Editing a minibinder against a DUF402 domain-containing protein

The target is a DUF402 domain-containing protein from unclassified Chloroflexota.

Target sequence: MQSSEEFTVHKLDFQGHEVWRYAGRVLARHASSLTLEAVFDHDDEEFFGLRLQRGDRFVETYYIDRWYNVFAIYDGEQGGLKGWYCNIARPARIEANDLFAEDLALDLIVDRRGKWWVADEAEFEALPITKDDRRRASEALTELQRLASARAGPFSAQA

Starting binder: MRVSKEDLLEVIDSVLEKENLELMADYFRFIINEEPGDSVSVDEAERFLARLEKVLMWAFIGDR

Folding the sequences together gives this model.
Amino acid sequence: MQSSEEFTVHKLDFQGHEVWRYAGRVLARHASSLTLEAVFDHDDEEFFGLRLQRGDRFVETYYIDRWYNVFAIYDGEQGGLKGWYCNIARPARIEANDLFAEDLALDLIVDRRGKWWVADEAEFEALPITKDDRRRASEALTELQRLASARAGPFSAQA
Amino acid sequence: MRVSKEDLLEVIDSVLEKENLELMADYFRFIINEEPGDSVSVDEAERFLARLEKVLMWAFIGDR
């Protein structure tokens, strides 16, 4: 049975300005998280060692109580896991079928073996965010690195 | 050293026009013009361009 329920995902900058928005199909809802599916629709790109191809599936989990979201990326032709893209952001807000996530620049890319890379540290360091936001973002990055290395949480189902 | 906003936006617009990303071009026009004056520092310009590279990936991940 195919779900027809969709959310509009609003990607916001650290000040709440909308940078981009797109539709995602609901795969799962839980008390504190929402998992959506979106599809890569562009010519081949390479992003930190992950080769993205048209048709690749992005299984995107957003949390209303964590300072990150995690995208599991699957090969569109063969279905195998390629890796994870994790975005440090303030906890998502959900209003009806709209989801809002404020990006805080930091990203974590995780390959199938659990090896990771941090992206955009310079942009993060330059953001004029509060000391508390900076602490929460840094703690979130550390927690993601721990989970990825342990193959736990969002990284556990794809081992 | 400083970069004129007009020159910076010309670079950004040329990239986003090739990808037909008007929503994103409007975003950059908005945030750059929030800065006071007609120019930004070289460091600021570099950060705007780094942000552009990152957000282009978002435009390719989801439905338009």
């Amino acid at each position: 049975m195919q779900s027809s329920e969709e959310f509009t995902v609003h990607k916001l900058d650290f000040q709440g300005h909308e940078v981009w928005r797109y539709a995602g199909r609901v795969l799962a809802r839980h008390a504190s998280s929402l998992t959506l599916e979106a599809v890569f629709d562009h010519d081949d790109e390479e992003f930190f060692g992950l080769r993205l191809q048209r048709g690749d599936r992005f299984v995107e989990t957003y949390y209303i109580d964590r300072w990150y979201n995690v995208f599991a990326i699957y090969d569109g032709e063969q279905g195998g896991l390629k890796g994870w893209y994790c975005n440090i952001a303030r906890p998502a807000r959900i209003e009806a079928n709209d989801l809002f996530a404020e990006d805080l620049a930091l990203d974590l890319i995780v390959d199938r073996r659990g090896k990771w890379w941090v992206a955009d540290e310079a942009e993060f360091e330059a953001l004029p965010i509060t000391k508390d936001d900076r602490r929460r973002a840094s703690e979130a990055l550390t927690e993601l690195q721990r989970l990825a290395s342990a193959r736990a949480g969002p990284f556990s189902a794809q081992a | 050293m400083r970069v004129s906003k007009e020159d910076l936006l010309e670079v950004i617009d040329s990239v986003l026009e090739k990808e037909n990303l008007e929503l994103m071009a409007d975003y950059f026009r908005f945030i750059i013009n929030e800065e006071p004056g007609d120019s930004v520092s070289v460091d600021e310009a570099e950060r705007f361009l780094a942000r552009l590279e990152k957000v282009l990936m978002w435009a390719f991940i989801g439905d338009r």

All structures and binding outcomes here are computed predictions, and none has been measured.

1. How does W58E affect recognition of the target? The binder's Trp58, in helix 3, rests against the target's Lys11, Val19 and Asp103. Prediction: recognition suffers badly. The variant has no reliable placement on the target. Glutamate probably fails to fill the space left by the large ring, and it may repel Asp103.

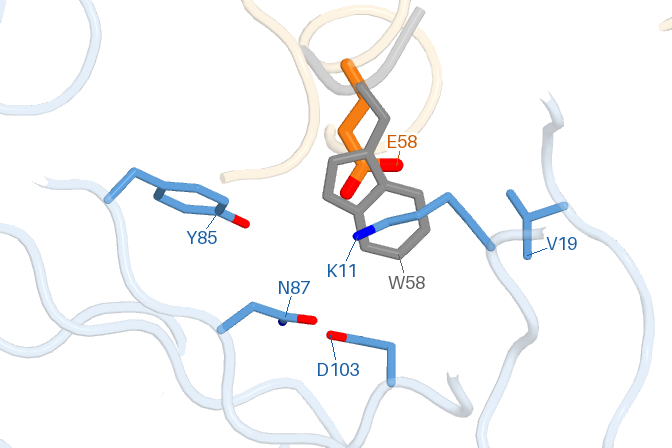
W58E overlaid on the earlier pose near target Lys11, Val19 and Asp103, with the old side chain gray, the new one orange and target residues blue. Throughout, dashed lines are the polar contacts of just the one model drawn; the discussion ignores those that don't recur across predictions.

2. What's the verdict on Y27L+K54Q? Binder Tyr27, in helix 2, hydrogen-bonds to target Asp13 and touches His17 and Val19. Binder Lys54, in helix 3, forms salt bridges with target Asp103 and Asp107 and hydrogen-bonds to Ala105's backbone. Prediction: unfavourable, with much weaker binding. No dependable complex emerges. Losing either the hydroxyl or the positive charge could be responsible.

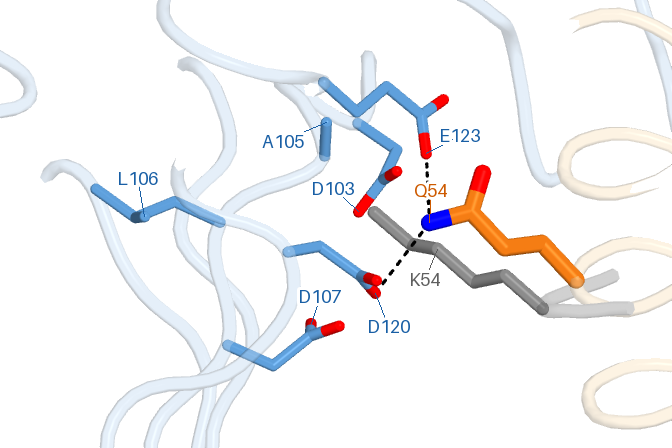
K54Q beside target Asp103, Ala105 and Asp107.

3. Does I61F damage binding? Ile61, in the binder's closing loop, sits against target Phe58 and Phe71. Prediction: it does, severely. The binder's position becomes too uncertain to read new contacts. A rigid ring may be too bulky here, even among aromatic neighbours.

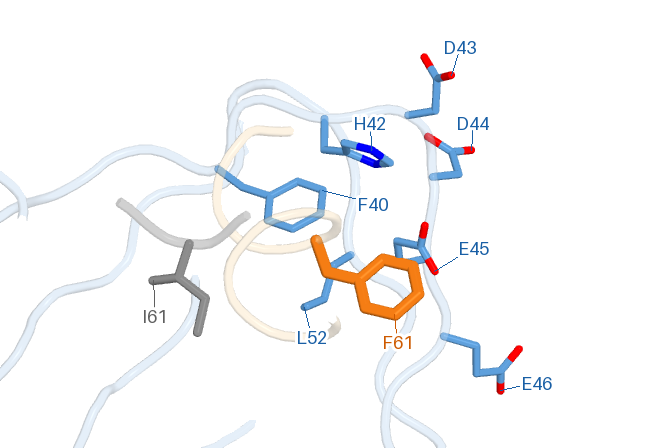
I61F overlaid on the earlier pose, with target Phe40, His42, Glu45 and Leu52.

4. Is E53Y worth pursuing? Glu53, in the binder's helix 3, has no lasting contact with the target. Prediction: yes, it binds better, and the edit is carried forward. Tyr53 lies against target Phe47 and Phe48 and hydrogen-bonds to the backbones of Glu46 and Phe48. Binder Leu56 and Met57 also gain contacts on this patch. Tyrosine probably suits it by pairing a ring for packing with a hydroxyl for the backbone.

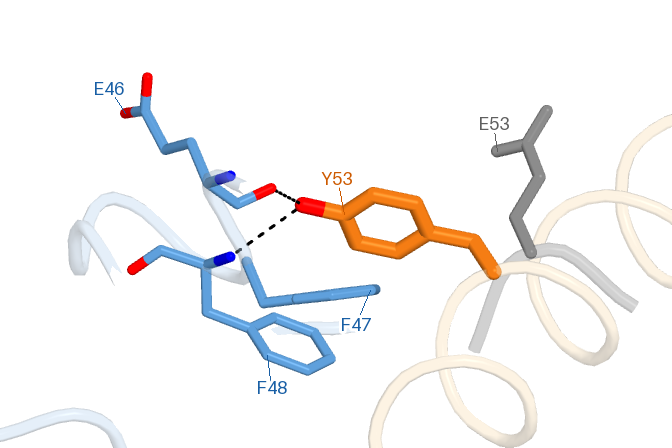
E53Y beside target Glu46, Phe47 and Phe48.

5. What would you expect from W58Y? This puts a smaller aromatic where binder Trp58 meets target Lys11, Val19 and Asp103. Prediction: expect far weaker binding than with the best design so far. Tyr58 keeps Lys11, reaches target Trp20 and hydrogen-bonds to target Tyr85, but leaves Val19 and Asp103. The site seems to need tryptophan's broader ring, which a new hydrogen bond does not replace.

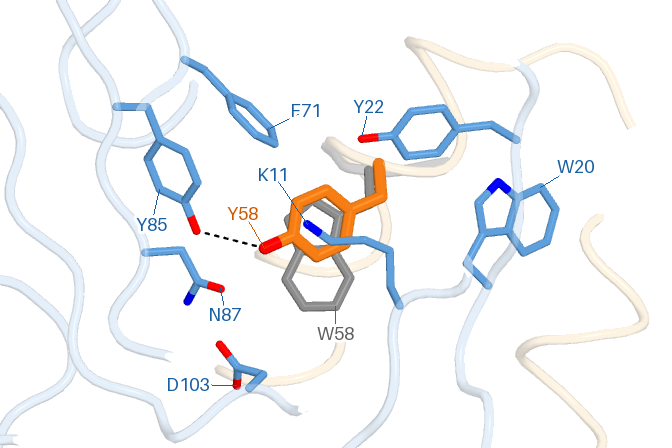
W58Y among target Lys11, Trp20, Tyr85 and Asp103.

6. Is R51H+F60L the better binder? In the binder's helix 3, Arg51 forms a salt bridge with target Glu123, while Phe60 nestles among target Phe40, His42 and Phe47 and shares a backbone hydrogen bond with Asp41. Prediction: no, it is far worse. His51 only hydrogen-bonds to Glu123. Leu60 touches target Phe40, His42 and Glu45 but loses Phe47 and the backbone bond. Weaker charge pairing, the missing ring or both may be to blame.

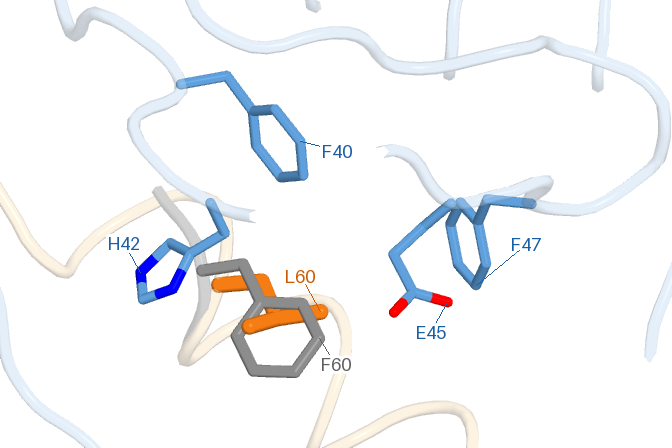
F60L among target Phe40, His42, Glu45 and Phe47.

7. What does Y27M+Y53Q do to recognition? Binder Tyr27 hydrogen-bonds to target Asp13 and touches Val19, while binder Tyr53 holds the target's Glu46 to Phe48 stretch. Prediction: recognition suffers. Met27 retains only Val19, and Gln53 only target Phe47. Both positions lose hydrogen bonds and ring packing, so either may contribute.

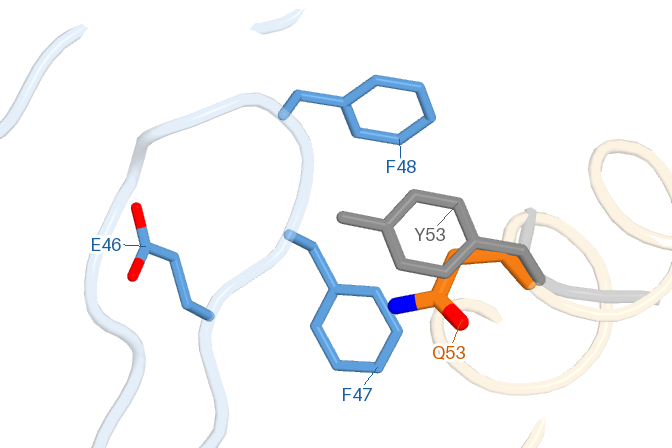
Y53Q next to target Glu46, Phe47 and Phe48.

8. What's the verdict on M24Y+M57W? Binder Met24, in helix 2, touches target Trp20. Binder Met57, in helix 3, occupies a pocket of target Phe47, Phe48, Leu52 and Tyr85. Prediction: strongly unfavourable for binding. Both new rings keep those partners, and Trp57 adds target Phe58, but binder Tyr27 and Tyr53 lose some contact. Extra bulk at either position may nudge the helices out of place.

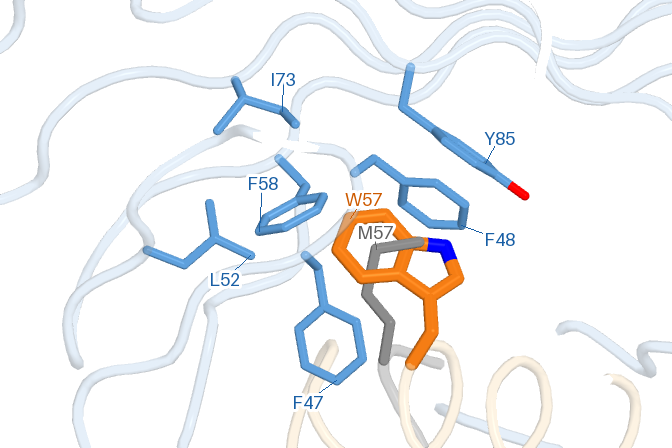
M57W among target Phe47, Phe48, Leu52, Phe58 and Tyr85.

9. Does N20D+L23Q harm binding? In the best design so far, neither the binder's loop residue Asn20 nor Leu23, in helix 2, touches the target consistently. Prediction: it doesn't; binding improves, and both edits are kept. Asp20 still has no steady partner, and Gln23 only grazes target Glu18, Val19 and Trp20. These contacts don't explain the gain, and neither edit can be credited alone.

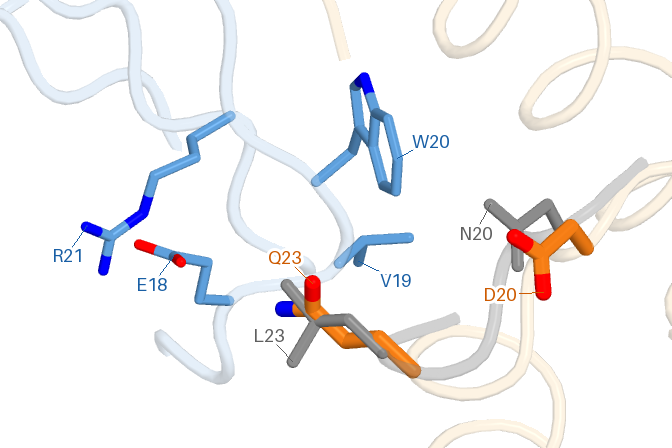
N20D+L23Q with target Glu18, Val19, Trp20 and Arg21.

10. Is M24T+Y27R worth taking further? On the binder's helix 2, Met24 leans on target Trp20, and Tyr27 meets target Asp13 and Val19. Prediction: no, it binds much worse. Thr24 hydrogen-bonds to Val19's backbone, while Arg27 forms a salt bridge with Asp13 and a hydrogen bond with target His17. However, binder positions 24, 30 and 55 lose their packing against the target. The new polar contacts apparently cannot make up for that.

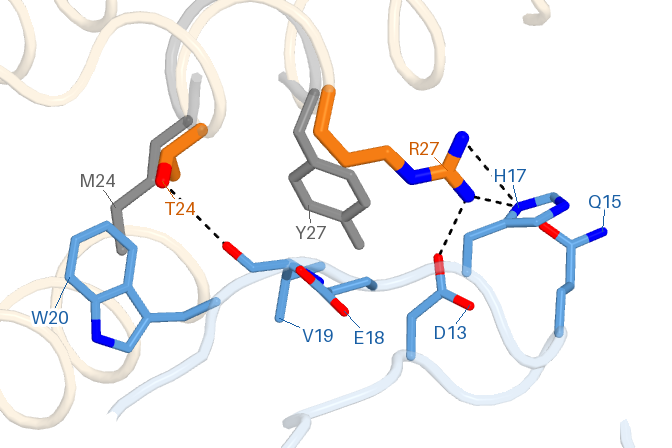
M24T+Y27R near target Asp13, His17, Val19 and Trp20.

11. What should we expect from F60A? It removes the binder ring that contacts target Phe40, His42 and Phe47. Prediction: expect much weaker binding. Ala60 still touches Phe40 and His42 and keeps the backbone bond to target Asp41, but no longer reaches Phe47. Binder Tyr53 also lets go of target Phe48, suggesting that the ring supports neighbouring contacts as well as its own.

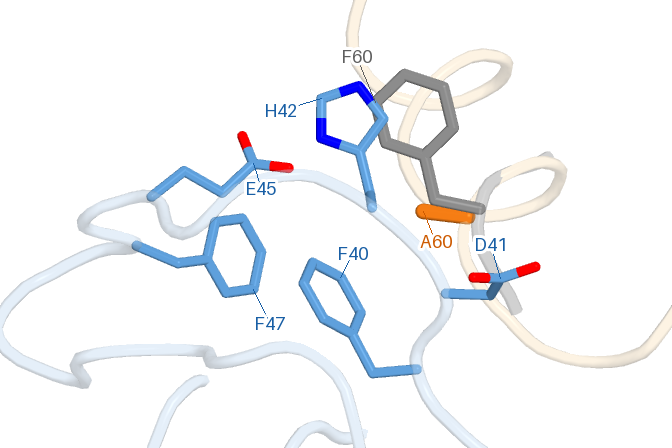
F60A beside target Phe40, Asp41, His42 and Phe47.

12. Does M57F make a better binder? Binder Met57 sits among target Phe47, Phe48, Leu52 and Tyr85. Prediction: no, the two are comparable, so the best design so far stands. Phe57 keeps these neighbours and adds target Phe58, while other contacts come and go. The pocket seems to accept either hydrophobic side chain about equally.

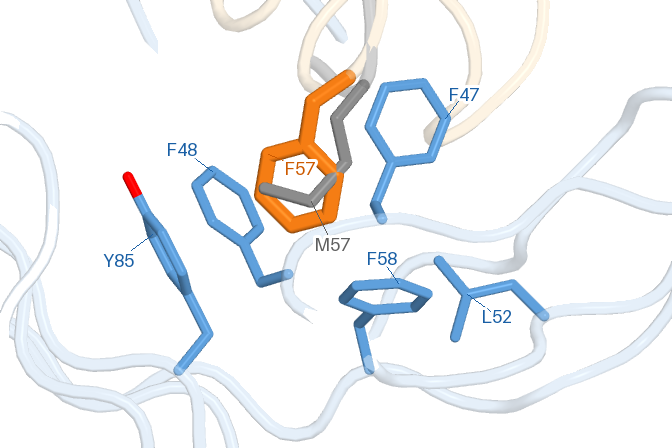
M57F among target Phe47, Phe48, Leu52, Phe58 and Tyr85.

13. How does recognition respond to L21G? Leu21, in the loop before the binder's helix 2, rests on target Trp20. Prediction: recognition weakens. Glycine has no side chain to maintain that contact, and its flexibility may also loosen the loop.

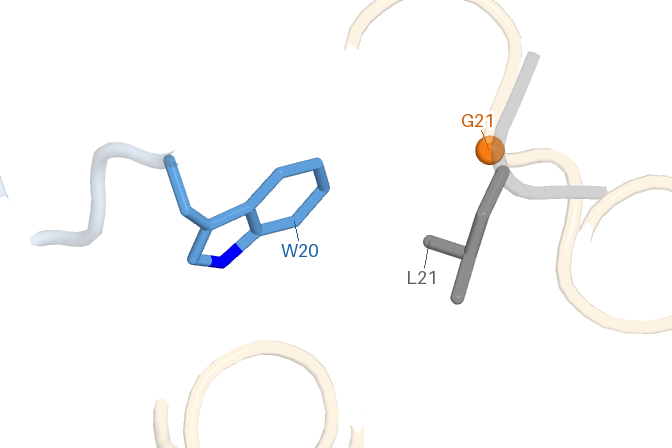
L21G next to target Trp20.

14. What's the verdict on V40I? Val40 lies in the binder's strand 2, with no regular target contact. Prediction: neutral, with binding essentially unchanged, and the edit is not kept. Ile40 finds no target partner either, which is probably why its extra carbon matters so little.

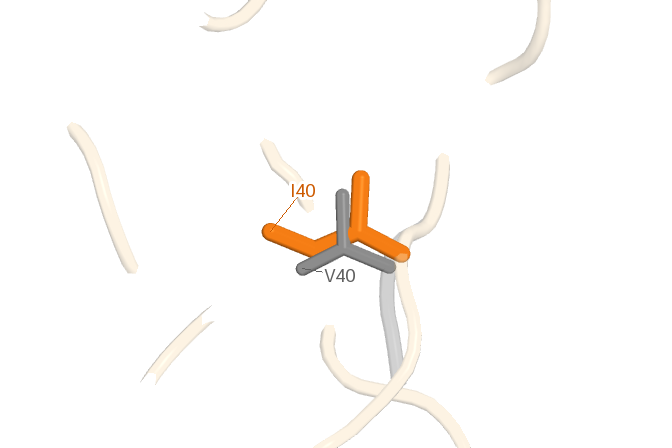
V40I, with no target residue near enough to draw.

15. Does W58E+F60R damage binding? Binder Trp58 touches target Lys11 and Asp103, and binder Phe60 engages target Phe40, Asp41, His42 and Phe47. Prediction: it does; binding suffers greatly. No trustworthy bound arrangement remains. W58E was already very costly alone, so arginine's share is unclear, though charged side chains seem poor substitutes for these rings.

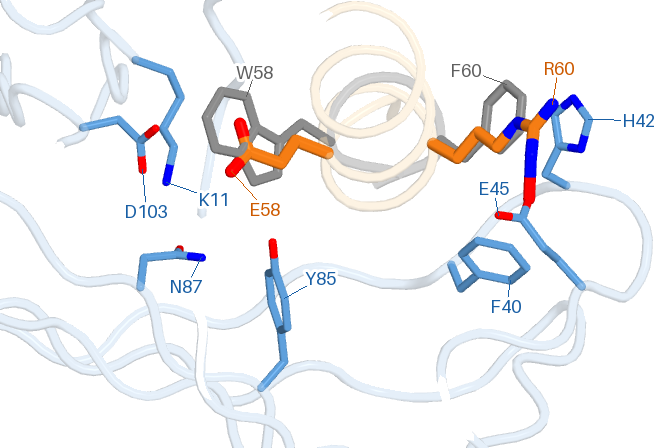
W58E+F60R with target Lys11, Phe40, His42 and Asp103.

16. Is M24P+M57F worth pursuing? Binder Met24 touches target Trp20, and binder Met57 fills the pocket of target Phe47, Phe48, Leu52 and Tyr85. Prediction: yes, it binds better, and both edits are carried forward. Pro24 stays against Trp20, and Phe57 again adds target Phe58. Since M57F alone was neutral, the gain probably comes from proline or from the pairing. Proline can fit well in a helix's first turn and may steady the start of helix 2.

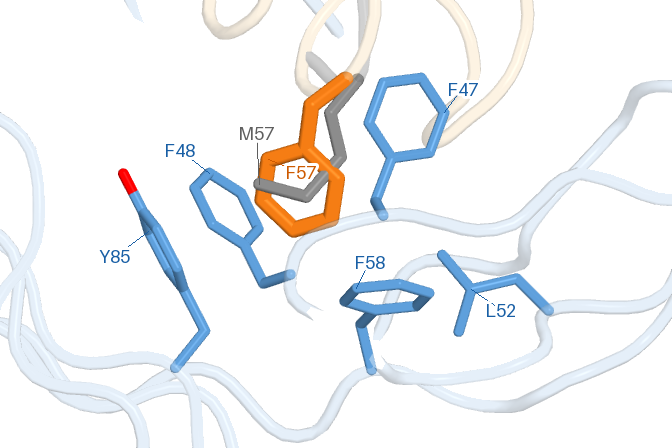
M57F surrounded by target Phe47, Phe48, Leu52, Phe58 and Tyr85.

17. What would you expect from A59V+I61L? Binder Ala59, in helix 3, touches target Trp20, and the binder's loop residue Ile61 now meets target Tyr22 and Phe58. Prediction: likely weaker binding, so neither edit is kept. Val59 retains Trp20, and Leu61 adds target Phe40 and Phe71, while binder Phe60 loses target Glu45. The contacts don't clearly explain the decline, though crowding at either position is possible.

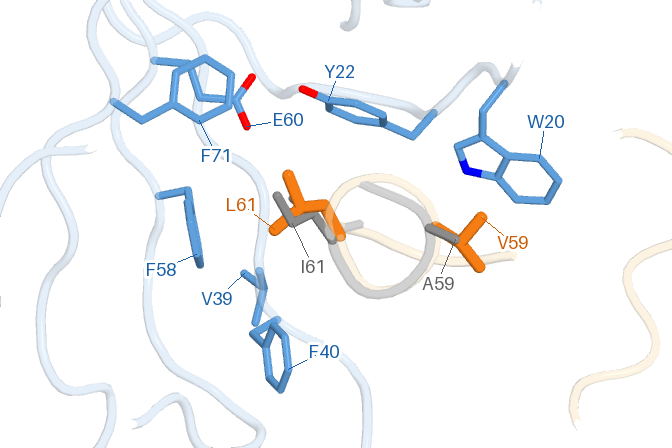
A59V+I61L among target Trp20, Tyr22, Phe40, Phe58 and Phe71.

The best design overall carries N20D+L23Q+M24P+E53Y+M57F. It is predicted to bind far better than the starting design, with a confidently modelled interface.

Final binder: MRVSKEDLLEVIDSVLEKEDLEQPADYFRFIINEEPGDSVSVDEAERFLARLYKVLFWAFIGDR

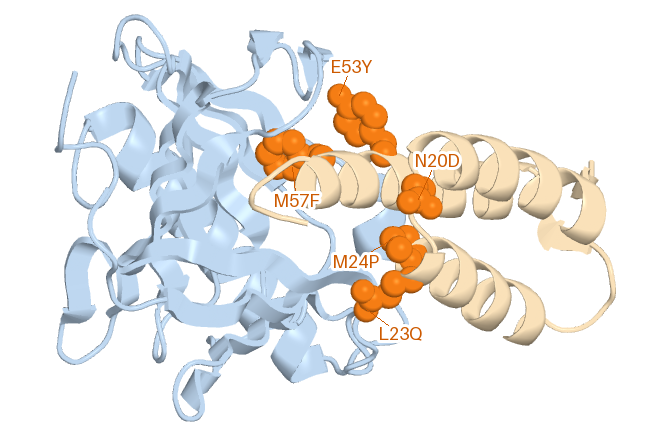
The final complex, with the target pale blue, the binder pale orange and side chains that differ from the start as orange spheres.

What does this target want from a binder? The predictions favor an aromatic face on helix 3. Single edits support tryptophan at binder position 58, phenylalanine at 60 and tyrosine at 53, where it reaches both the rings and the backbone around target Phe47 and Phe48. Binder position 57 accepts methionine or phenylalanine, while 61 prefers isoleucine to phenylalanine.

Around target Trp20, the predictions favor nonpolar packing from binder Leu21, Pro24 and probably the small Ala59. They also favor keeping binder Tyr27 by target Asp13, binder Lys54 by target Asp103 and Asp107, and binder Arg51 by target Glu123. That evidence comes only from paired edits, as does the support for binder Asp20 and Gln23.

The changes to avoid, on these predictions, are shrinking the rings at binder positions 58 and 60, trading nonpolar packing for polar contacts, and adding bulk where the fit already looks snug. A variant can gain contacts and still be predicted to bind worse.